A patch of exposed hydrocarbon edged with positive charge poses a double problem for a binder, which must cover the nonpolar surface while leaving the charged groups with water or a partner. The SCP2 sterol-binding domain-containing protein from Archaeoglobus presents such a site, a mostly helical surface where leucine, valine, isoleucine and methionine side chains lie beside lysines.

The target sequence is: MQVEYSRDELGFATILGKILEEKLRDGKKEEIARRINGSVTVECRDLKMSATITFKGDRVVVENGSGGKYLISADLQTLNGLTFGKIGLLGTVKLVIKGRLKIKGMTFAMKFRKLLG

The starting design, a 94-residue minibinder, is: PTRKERKKANFIIALKAAKLLHKWLAAELEEEPDAKEDLKEIKKLLKKAEKDRTNVKILEEAERKFGKLGEKFGLDEEFWKVWRYIKKTIKKIN

Structure prediction before any mutation:
């Protein structure tokens, strides 16, 4: 699956774009991504950076900035843990309860978690 | 914090965890028509628990229905970890 990300500057979208490109080389994850609809802003609170991932069915677009329909917001340590599969479902639940992870669009977020894990 | 305050906090934690697990199951079992009624029943219990935060029996019933649903669809260990967390948290209320 093609992942398009900004070439105009190195930033949070470039990092996320590369991570998604690697994850979507797995055919099972590509199929999950084809079934996802919408856009999500990933916000890194401590770095004050954000990028928006848009699922188009046949490709994924990652752009710096906000404005996604859905939201995943946390500090860098939490985002790294989610991205590299170190945080399972129970860990995710605990982080949300503690307020360290904010999610807008839980159904979307759960499908998205399968891509990263 | 007092004993009453800790019990109330544990009720809130268990309710929040149950609501998150319900949302996860709704996504996980989205293509399973046989899960729709069970998920609706659990949702009703969680709404009732939100309105009656002194009645731990409502959370206990939701926990039981989650367990039945987990057995019915053969859910994985990630589900059962959250289920056990809810169960342990409910025990701290009593």
């Amino acid at each position: 699956m093609q992942v398009e990300y900004s070439r105009d500057e190195l930033g949070f979208a470039t990092i996320l774009g590369k991570i998604l490109e690697e994850k979507l080389r797995d055919g099972k994850k590509e199929e999950i991504a084809r079934r996802i609809n919408g856009s999500v802003t990933v916000e890194c609170r401590d770095l004050k950076m954000s990028a928006t991932i848009t699922f188009k069915g046949d490709r994924v677009v990652v752009e710096n900035g906000s404005g996604g329909k859905y939201l995943i917001s946390a500090d860098l340590q939490t985002l790294n843990g989610l991205t590299f599969g170190k945080i399972g479902l129970l860990g995710t639940v605990k982080l949300v309860i503690k307020g360290r992870l904010k999610i807008k669009g839980m159904t979307f977020a759960m499908k998205f978690r399968k891509l990263l894990g | 914090p007092t004993r009453k305050e800790r019990k109330k906090a544990n009720f809130i934690i268990a309710l929040k965890a149950a609501k998150l697990l319900h949302k996860w199951l709704a996504a996980e079992l989205e293509e399973e028509p046989d899960a729709k009624e069970d998920l609706k029943e659990i949702k009703k219990l969680l709404k009732k628990a939100e309105k009656d935060r002194t009645n731990v029996k409502i959370l206990e019933e939701a926990e039981r229905k989650f367990g039945k649903l987990g057995e019915k669809f053969g859910l994985d260990e990630e589900f059962w970890k959250v289920w056990r967390y809810i169960k342990k948290t409910i025990k701290k209320i009593n």

Nothing here is measured: the structures are predicted, and each effect on binding is a computed judgment of the modelled interface.

At the start, Ile13, Lys16, Leu20, Lys23 and Trp24 in the binder's helix 1 cover the target's Leu89, Val93, Val96, Ile97, Met106 and Met110. The binder's Glu28 and Glu30 form salt bridges with the target's Lys114 and Lys111, respectively. From binder helix 4, Glu78, Lys81, Val82 and Tyr85 meet the target's Leu89, Leu90, Val93 and Lys94. Each round makes substitutions in the template, the best design so far, and is judged against it.

Round 1 introduces E78M and V82A, and the design ranks far lower. In helix 4, Met78 replaces a hydrogen bond to the backbone of the target's Leu89 with nonpolar contact. Ala82 still reaches that leucine but loses the target's Leu90 and Val93. Either loss could be responsible, and the starting design remains the template.

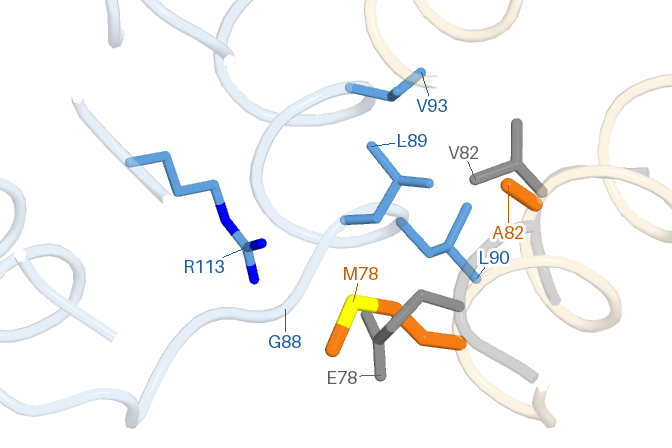
V82A and E78M are shown near the target's Leu89, Leu90 and Val93, with old side chains in gray, new ones in orange and target residues in blue. In every panel, a dashed line is a polar contact in that particular model; a bond that most other predictions lack is treated as absent in the text.

In round 2, E30A with Y85E is predicted to impair binding. Ala30, in a binder loop, gives up the salt bridge to the target's Lys111. Glu85 still meets the target's Leu90 and Lys94, but a carboxylate is probably a poorer cover for leucine than an aromatic ring.

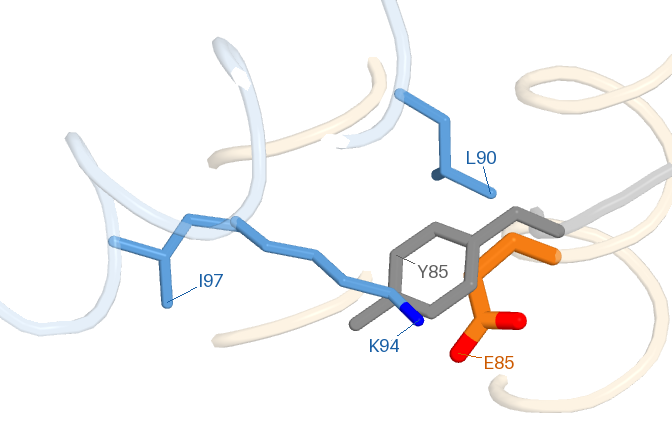
Y85E is shown with the target's Leu90, Lys94 and Ile97.

Round 3 pairs E78Q with K81L and gives a poorer predicted binder. Gln78 keeps the hydrogen bond to the target's Leu89, and Leu81 rests against the target's Leu90 as lysine did. The contacts do not explain the decline, though helix 4 has lost opposite charges that could have stabilized each other.

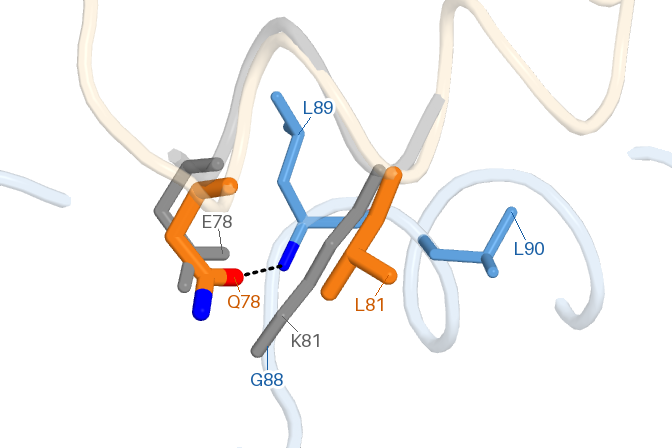
E78Q and K81L appear beside the target's Gly88, Leu89 and Leu90.

W24R and E31D, in round 4, are predicted to diminish binding. Arg24 retains tryptophan's contacts with the target's Leu89 and Met110 but brings positive charge close to the target's Arg113, which suggests repulsion. The binder's Glu28 also loses its salt bridge, and loop residue 31 loses a faint contact with the target's Arg35.

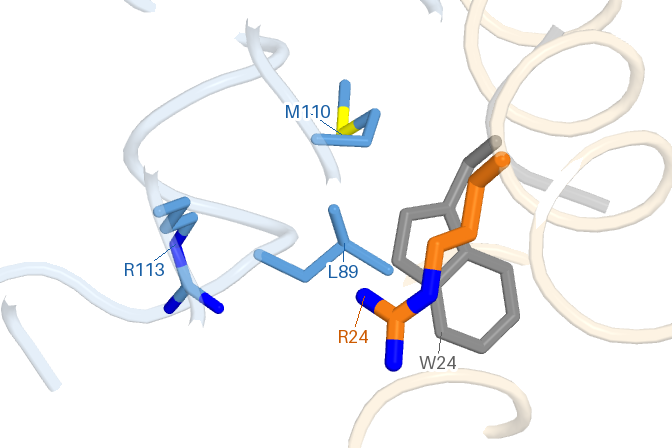
W24R is drawn with the target's Leu89, Met110 and Arg113.

Round 5 tries E31A and E78K, which rank lower. Ala31 gives up only the marginal contact with the target's Arg35. Lys78 loses the backbone hydrogen bond and merely grazes the target's Leu89. Both substitutions make the binder more positive, which plausibly suits this lysine-rich site badly.

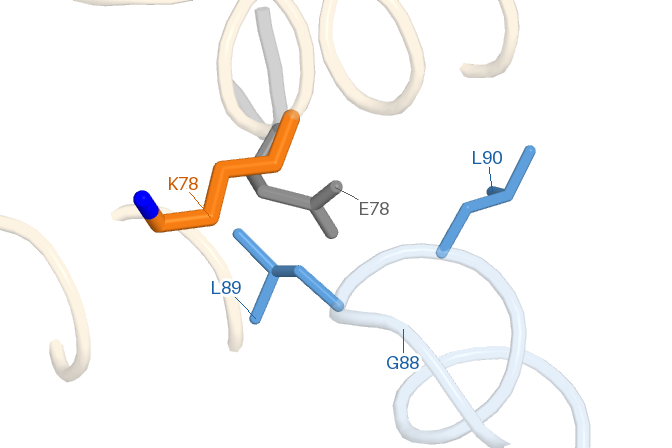
E78K is shown near the target's Gly88, Leu89 and Leu90.

With A27Y and K81I, round 6 yields a poorer predicted binder. In helix 1, Ala27 only brushes the target's Thr107 and Met110, whereas tyrosine lies against the target's Met110, Lys111 and Lys114. Ile81 stays on the target's Leu90, and the binder's Glu78 gains contacts. However, the binder's Glu30 loses its salt bridge and its Val82 leaves the target's Val93, so the added bulk may shift the fit.

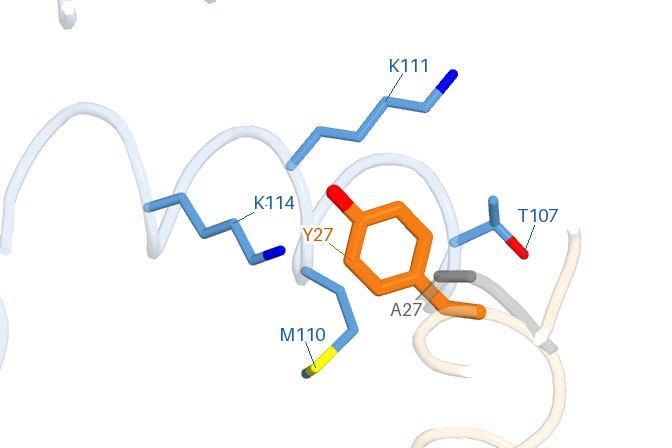
A27Y appears with the target's Thr107, Met110, Lys111 and Lys114.

Round 7 combines L20W and Y85L, and predicted binding is greatly impaired. Trp20 keeps leucine's contacts with the target's Val93, Val96 and Met106 and adds Met110, but the binder's Lys16 leaves the target's Ile97, perhaps because the large ring displaces helix 1. Leu85 holds the target's Leu90 while losing Lys94.

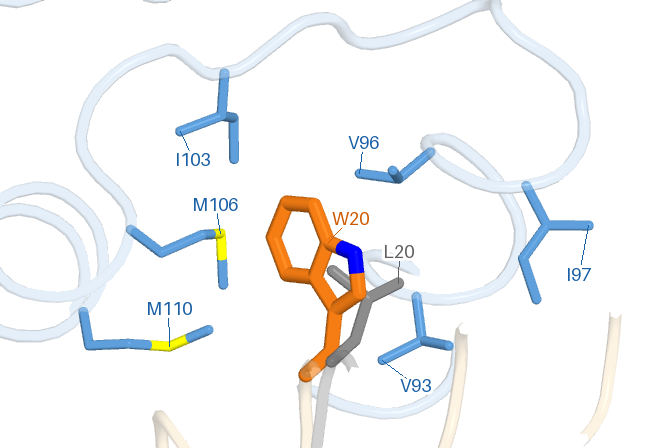
L20W is shown among the target's Val93, Val96, Ile97, Met106 and Met110.

In round 8, A17I and E28P rank far lower. The template's Ala17 lightly touches the target's Val93 and Ile97, and its Glu28 pairs with the target's Lys114. The variant cannot be placed reliably, so its contacts are unknown. Proline cannot form that salt bridge, however, and tends to disrupt a helix.

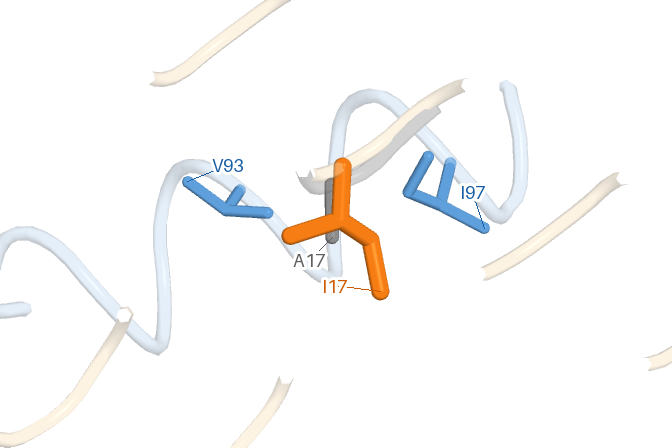
A17I is drawn with the target's Val93 and Ile97.

Round 9 brings E28D and Y85R, which are predicted to diminish binding sharply. No trustworthy bound arrangement emerges, leaving only general chemistry as a guide. Aspartate may be too short to pair well with the target's Lys114, and arginine would put positive charge where tyrosine lay against the target's Leu90 and Lys94.

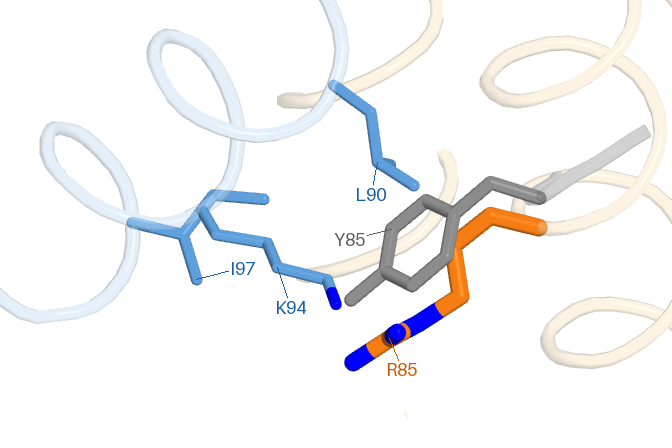
Y85R is shown with the target's Leu90, Lys94 and Ile97.

L20I and K81R, in round 10, are predicted to improve binding. Ile20 meets the same target residues as leucine, Val93, Val96 and Met106, and Arg81 remains against the target's Leu90. The visible gain is at the binder's Glu78, which now nestles against the target's Leu89 and forms a salt bridge with the target's Arg113. A subtle adjustment of fit is plausible, but neither substitution can be credited alone. Both are carried into the new template.

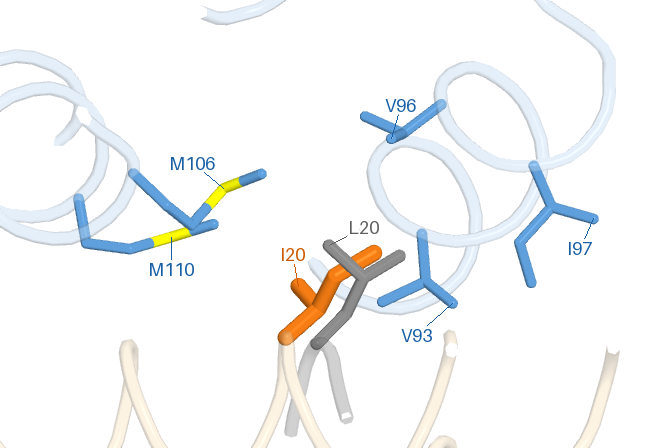
L20I appears among the target's Val93, Val96, Ile97, Met106 and Met110.

Round 11 tries L21Y and E78V, and the design ranks lower. Tyr21, in helix 1, loses leucine's slight contact with the target's Leu89. Val78 touches that residue but can form neither the backbone hydrogen bond nor the salt bridge to the target's Arg113. The binder's Lys16 and Arg81 also lose contacts, and new ones made by its Trp24 apparently do not compensate.

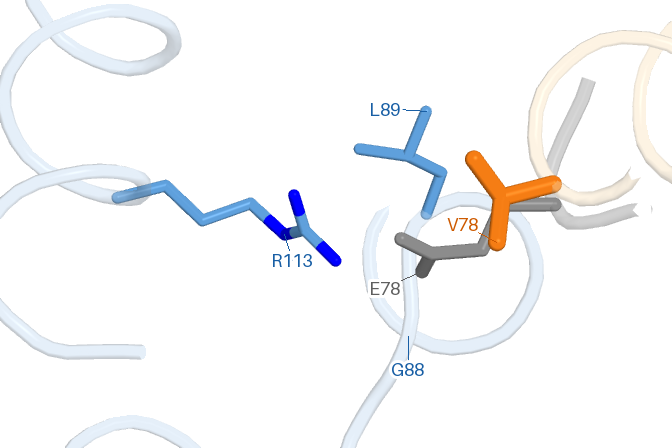
E78V is shown near the target's Gly88, Leu89 and Arg113.

In round 12, I20R with E31D makes a much poorer predicted binder. Arg20 loses the target's Met106 and holds a charged side chain against the target's Val93 and Val96, where shedding water is probably costly. Asp31 also lacks the salt bridge that Glu31 makes with the target's Arg35 in this template.

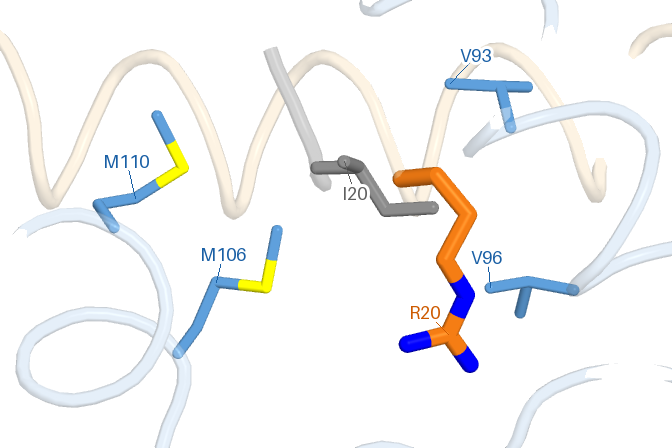
I20R is drawn with the target's Val93, Val96, Met106 and Met110.

Round 13 introduces A17V and W24V, which are predicted to impair binding. Val17 sits more fully against the target's Val93 and Ile97 than alanine did, and Val24 still meets the target's Leu89 and Met110. Elsewhere the binder gains contacts at Ile20 and Ala27 but loses them at Ile13, Arg81 and Val82. Valine's branched shape and modest helix preference may disturb how the helices lie.

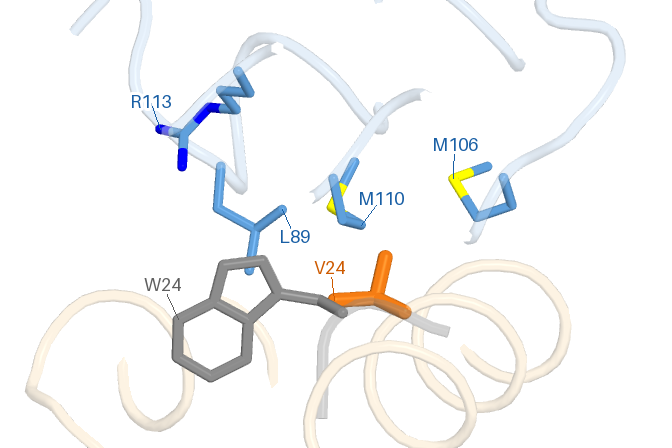
W24V appears with the target's Leu89, Met106, Met110 and Arg113.

With K23L and Y85F, the design of round 14 ranks lower. Leu23, in helix 1, keeps lysine's contact with the target's Met106, although the binder's Ile20 loses its own. Phe85 preserves the contacts with the target's Leu90 and Lys94. The missing hydroxyl or charge might matter, but the contacts give no clear cause.

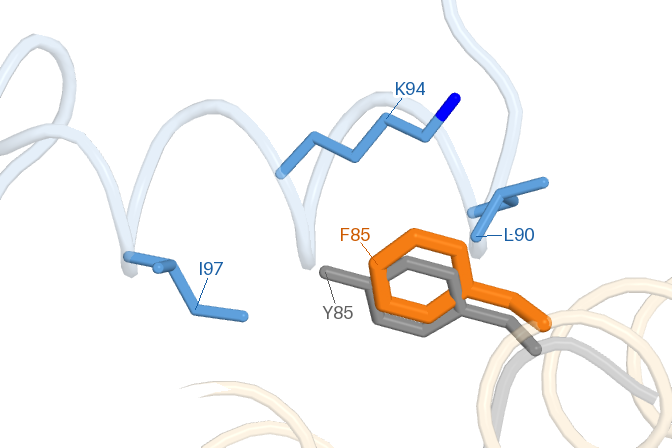
Y85F is shown beside the target's Leu90, Lys94 and Ile97.

Round 15 pairs W24M with F79Y and is predicted to boost binding. Met24 keeps the target's Leu89 and Met110 and also reaches Thr92, Val93 and Met106, perhaps because a flexible chain follows this surface better than a rigid ring. In helix 4, Tyr79 meets the target's Leu89, where phenylalanine had no lasting contact. The binder's Ala27 settles onto the target's Thr107 and Met110.

There are losses too: the binder's Ile13 leaves the target's Ile97, its Ile20 leaves the target's Met106, and its Glu78 no longer pairs with the target's Arg113. The separate effects of the substitutions are unknown, and both enter the template.

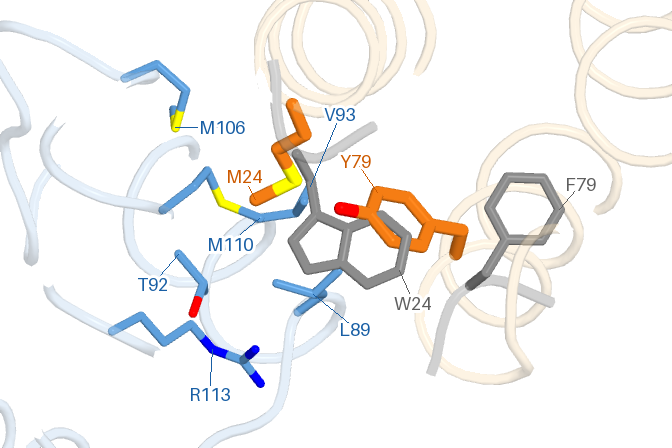
W24M and F79Y are drawn with the target's Leu89, Thr92, Val93, Met106 and Met110.

In round 16, A27D and Y85W rank far lower. Asp27 keeps the target's Thr107 but loses Met110, and its charge may be unwelcome so near a nonpolar surface. Trp85 adds the target's Ile97 to tyrosine's contacts, and the binder's Glu78 regains its salt bridge, yet the binder's Met24 and Arg81 both lose contacts. A larger side chain can touch more of the target without the design benefiting.

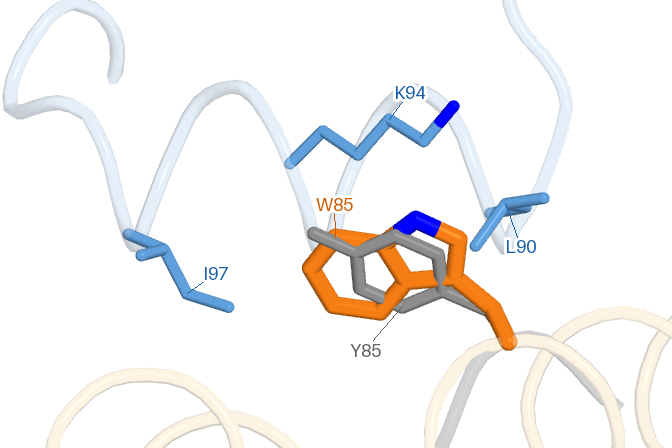
Y85W appears with the target's Leu90, Lys94 and Ile97.

Round 17 tries I20L and Y79W, and predicted binding is essentially unchanged. Leu20 covers the target's Val93 and Val96 just as isoleucine does. Trp79 reaches the target's Met110 as well as Leu89, while the binder's Met24 loses the target's Thr92, possibly an even exchange. The template keeps Ile20 and Tyr79.

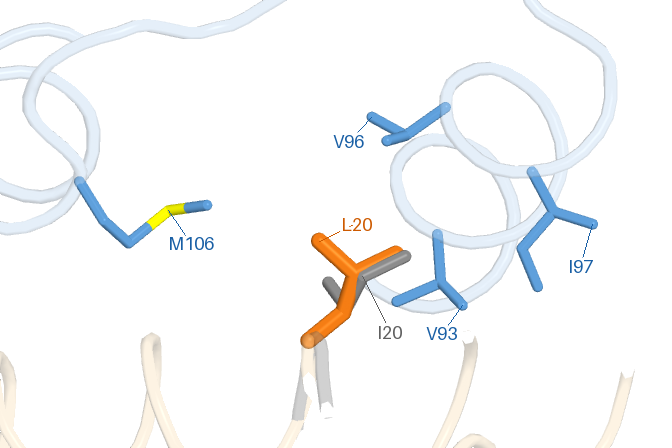
I20L is shown among the target's Val93, Val96, Ile97 and Met106.

A17L and E28Q, in round 18, give a far poorer predicted binder. Leu17 presses against the target's Ile97, which alanine only skimmed. Gln28 trades the salt bridge to the target's Lys114 for contact with the target's Met110. Despite gains at Ile20 and Glu78, the binder loses contacts at Met24, Tyr79 and Arg81. Crowding, the lost charge or both may be responsible, and the template stands.

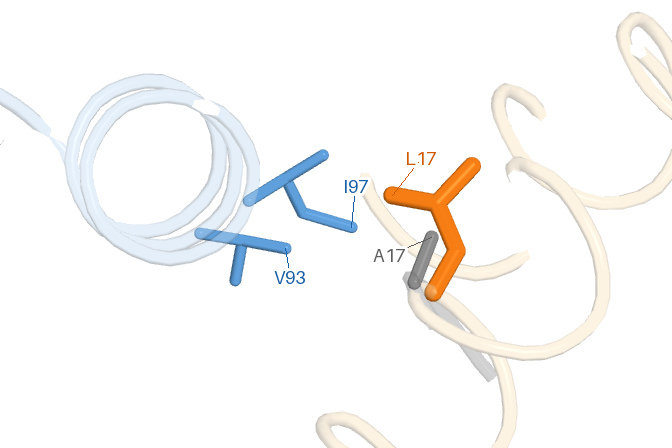
A17L is drawn with the target's Val93 and Ile97.

The best design overall is the template from round 15, which carries L20I, W24M, F79Y and K81R. It ranks far higher than the starting design, and its interface is predicted with confidence.

Its sequence is: PTRKERKKANFIIALKAAKILHKMLAAELEEEPDAKEDLKEIKKLLKKAEKDRTNVKILEEAERKFGKLGEKFGLDEEYWRVWRYIKKTIKKIN

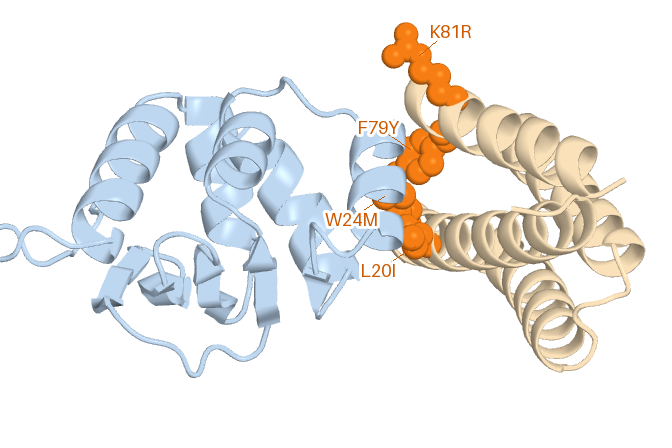
The whole final complex is shown with the target in pale blue, the binder in pale orange and the side chains that differ from the start as orange spheres.

Against this target, the predictions favor a closely fitted nonpolar center with polar groups at its edges. In binder helix 1, position 20 suits isoleucine or leucine over the target's Val93 and Val96, and position 24 suits a flexible methionine between the target's Leu89 and Met110. The binder's Lys16 and Lys23 flank these, against the target's Ile97 and Met106. In binder helix 4, Val82, Arg81 and a tyrosine or tryptophan at 79 cover the target's Leu89 and Leu90, while Tyr85 extends to the target's Lys94. At the edges, the favored binder keeps Glu28 for its salt bridge to the target's Lys114 and Glu78 for its hydrogen bond to the backbone of the target's Leu89.

Because the substitutions come in pairs, each preference for a single position is an inference. With that caution, the predictions argue against enlarging the binder's alanines at 17 and 27, placing arginine at 20 or 24, putting tryptophan at 20 or a branched nonpolar residue at 81, shrinking Val82, and replacing Glu28, Glu78 or Tyr85. They favor side chains that follow the target's surface without pushing their neighbors off it.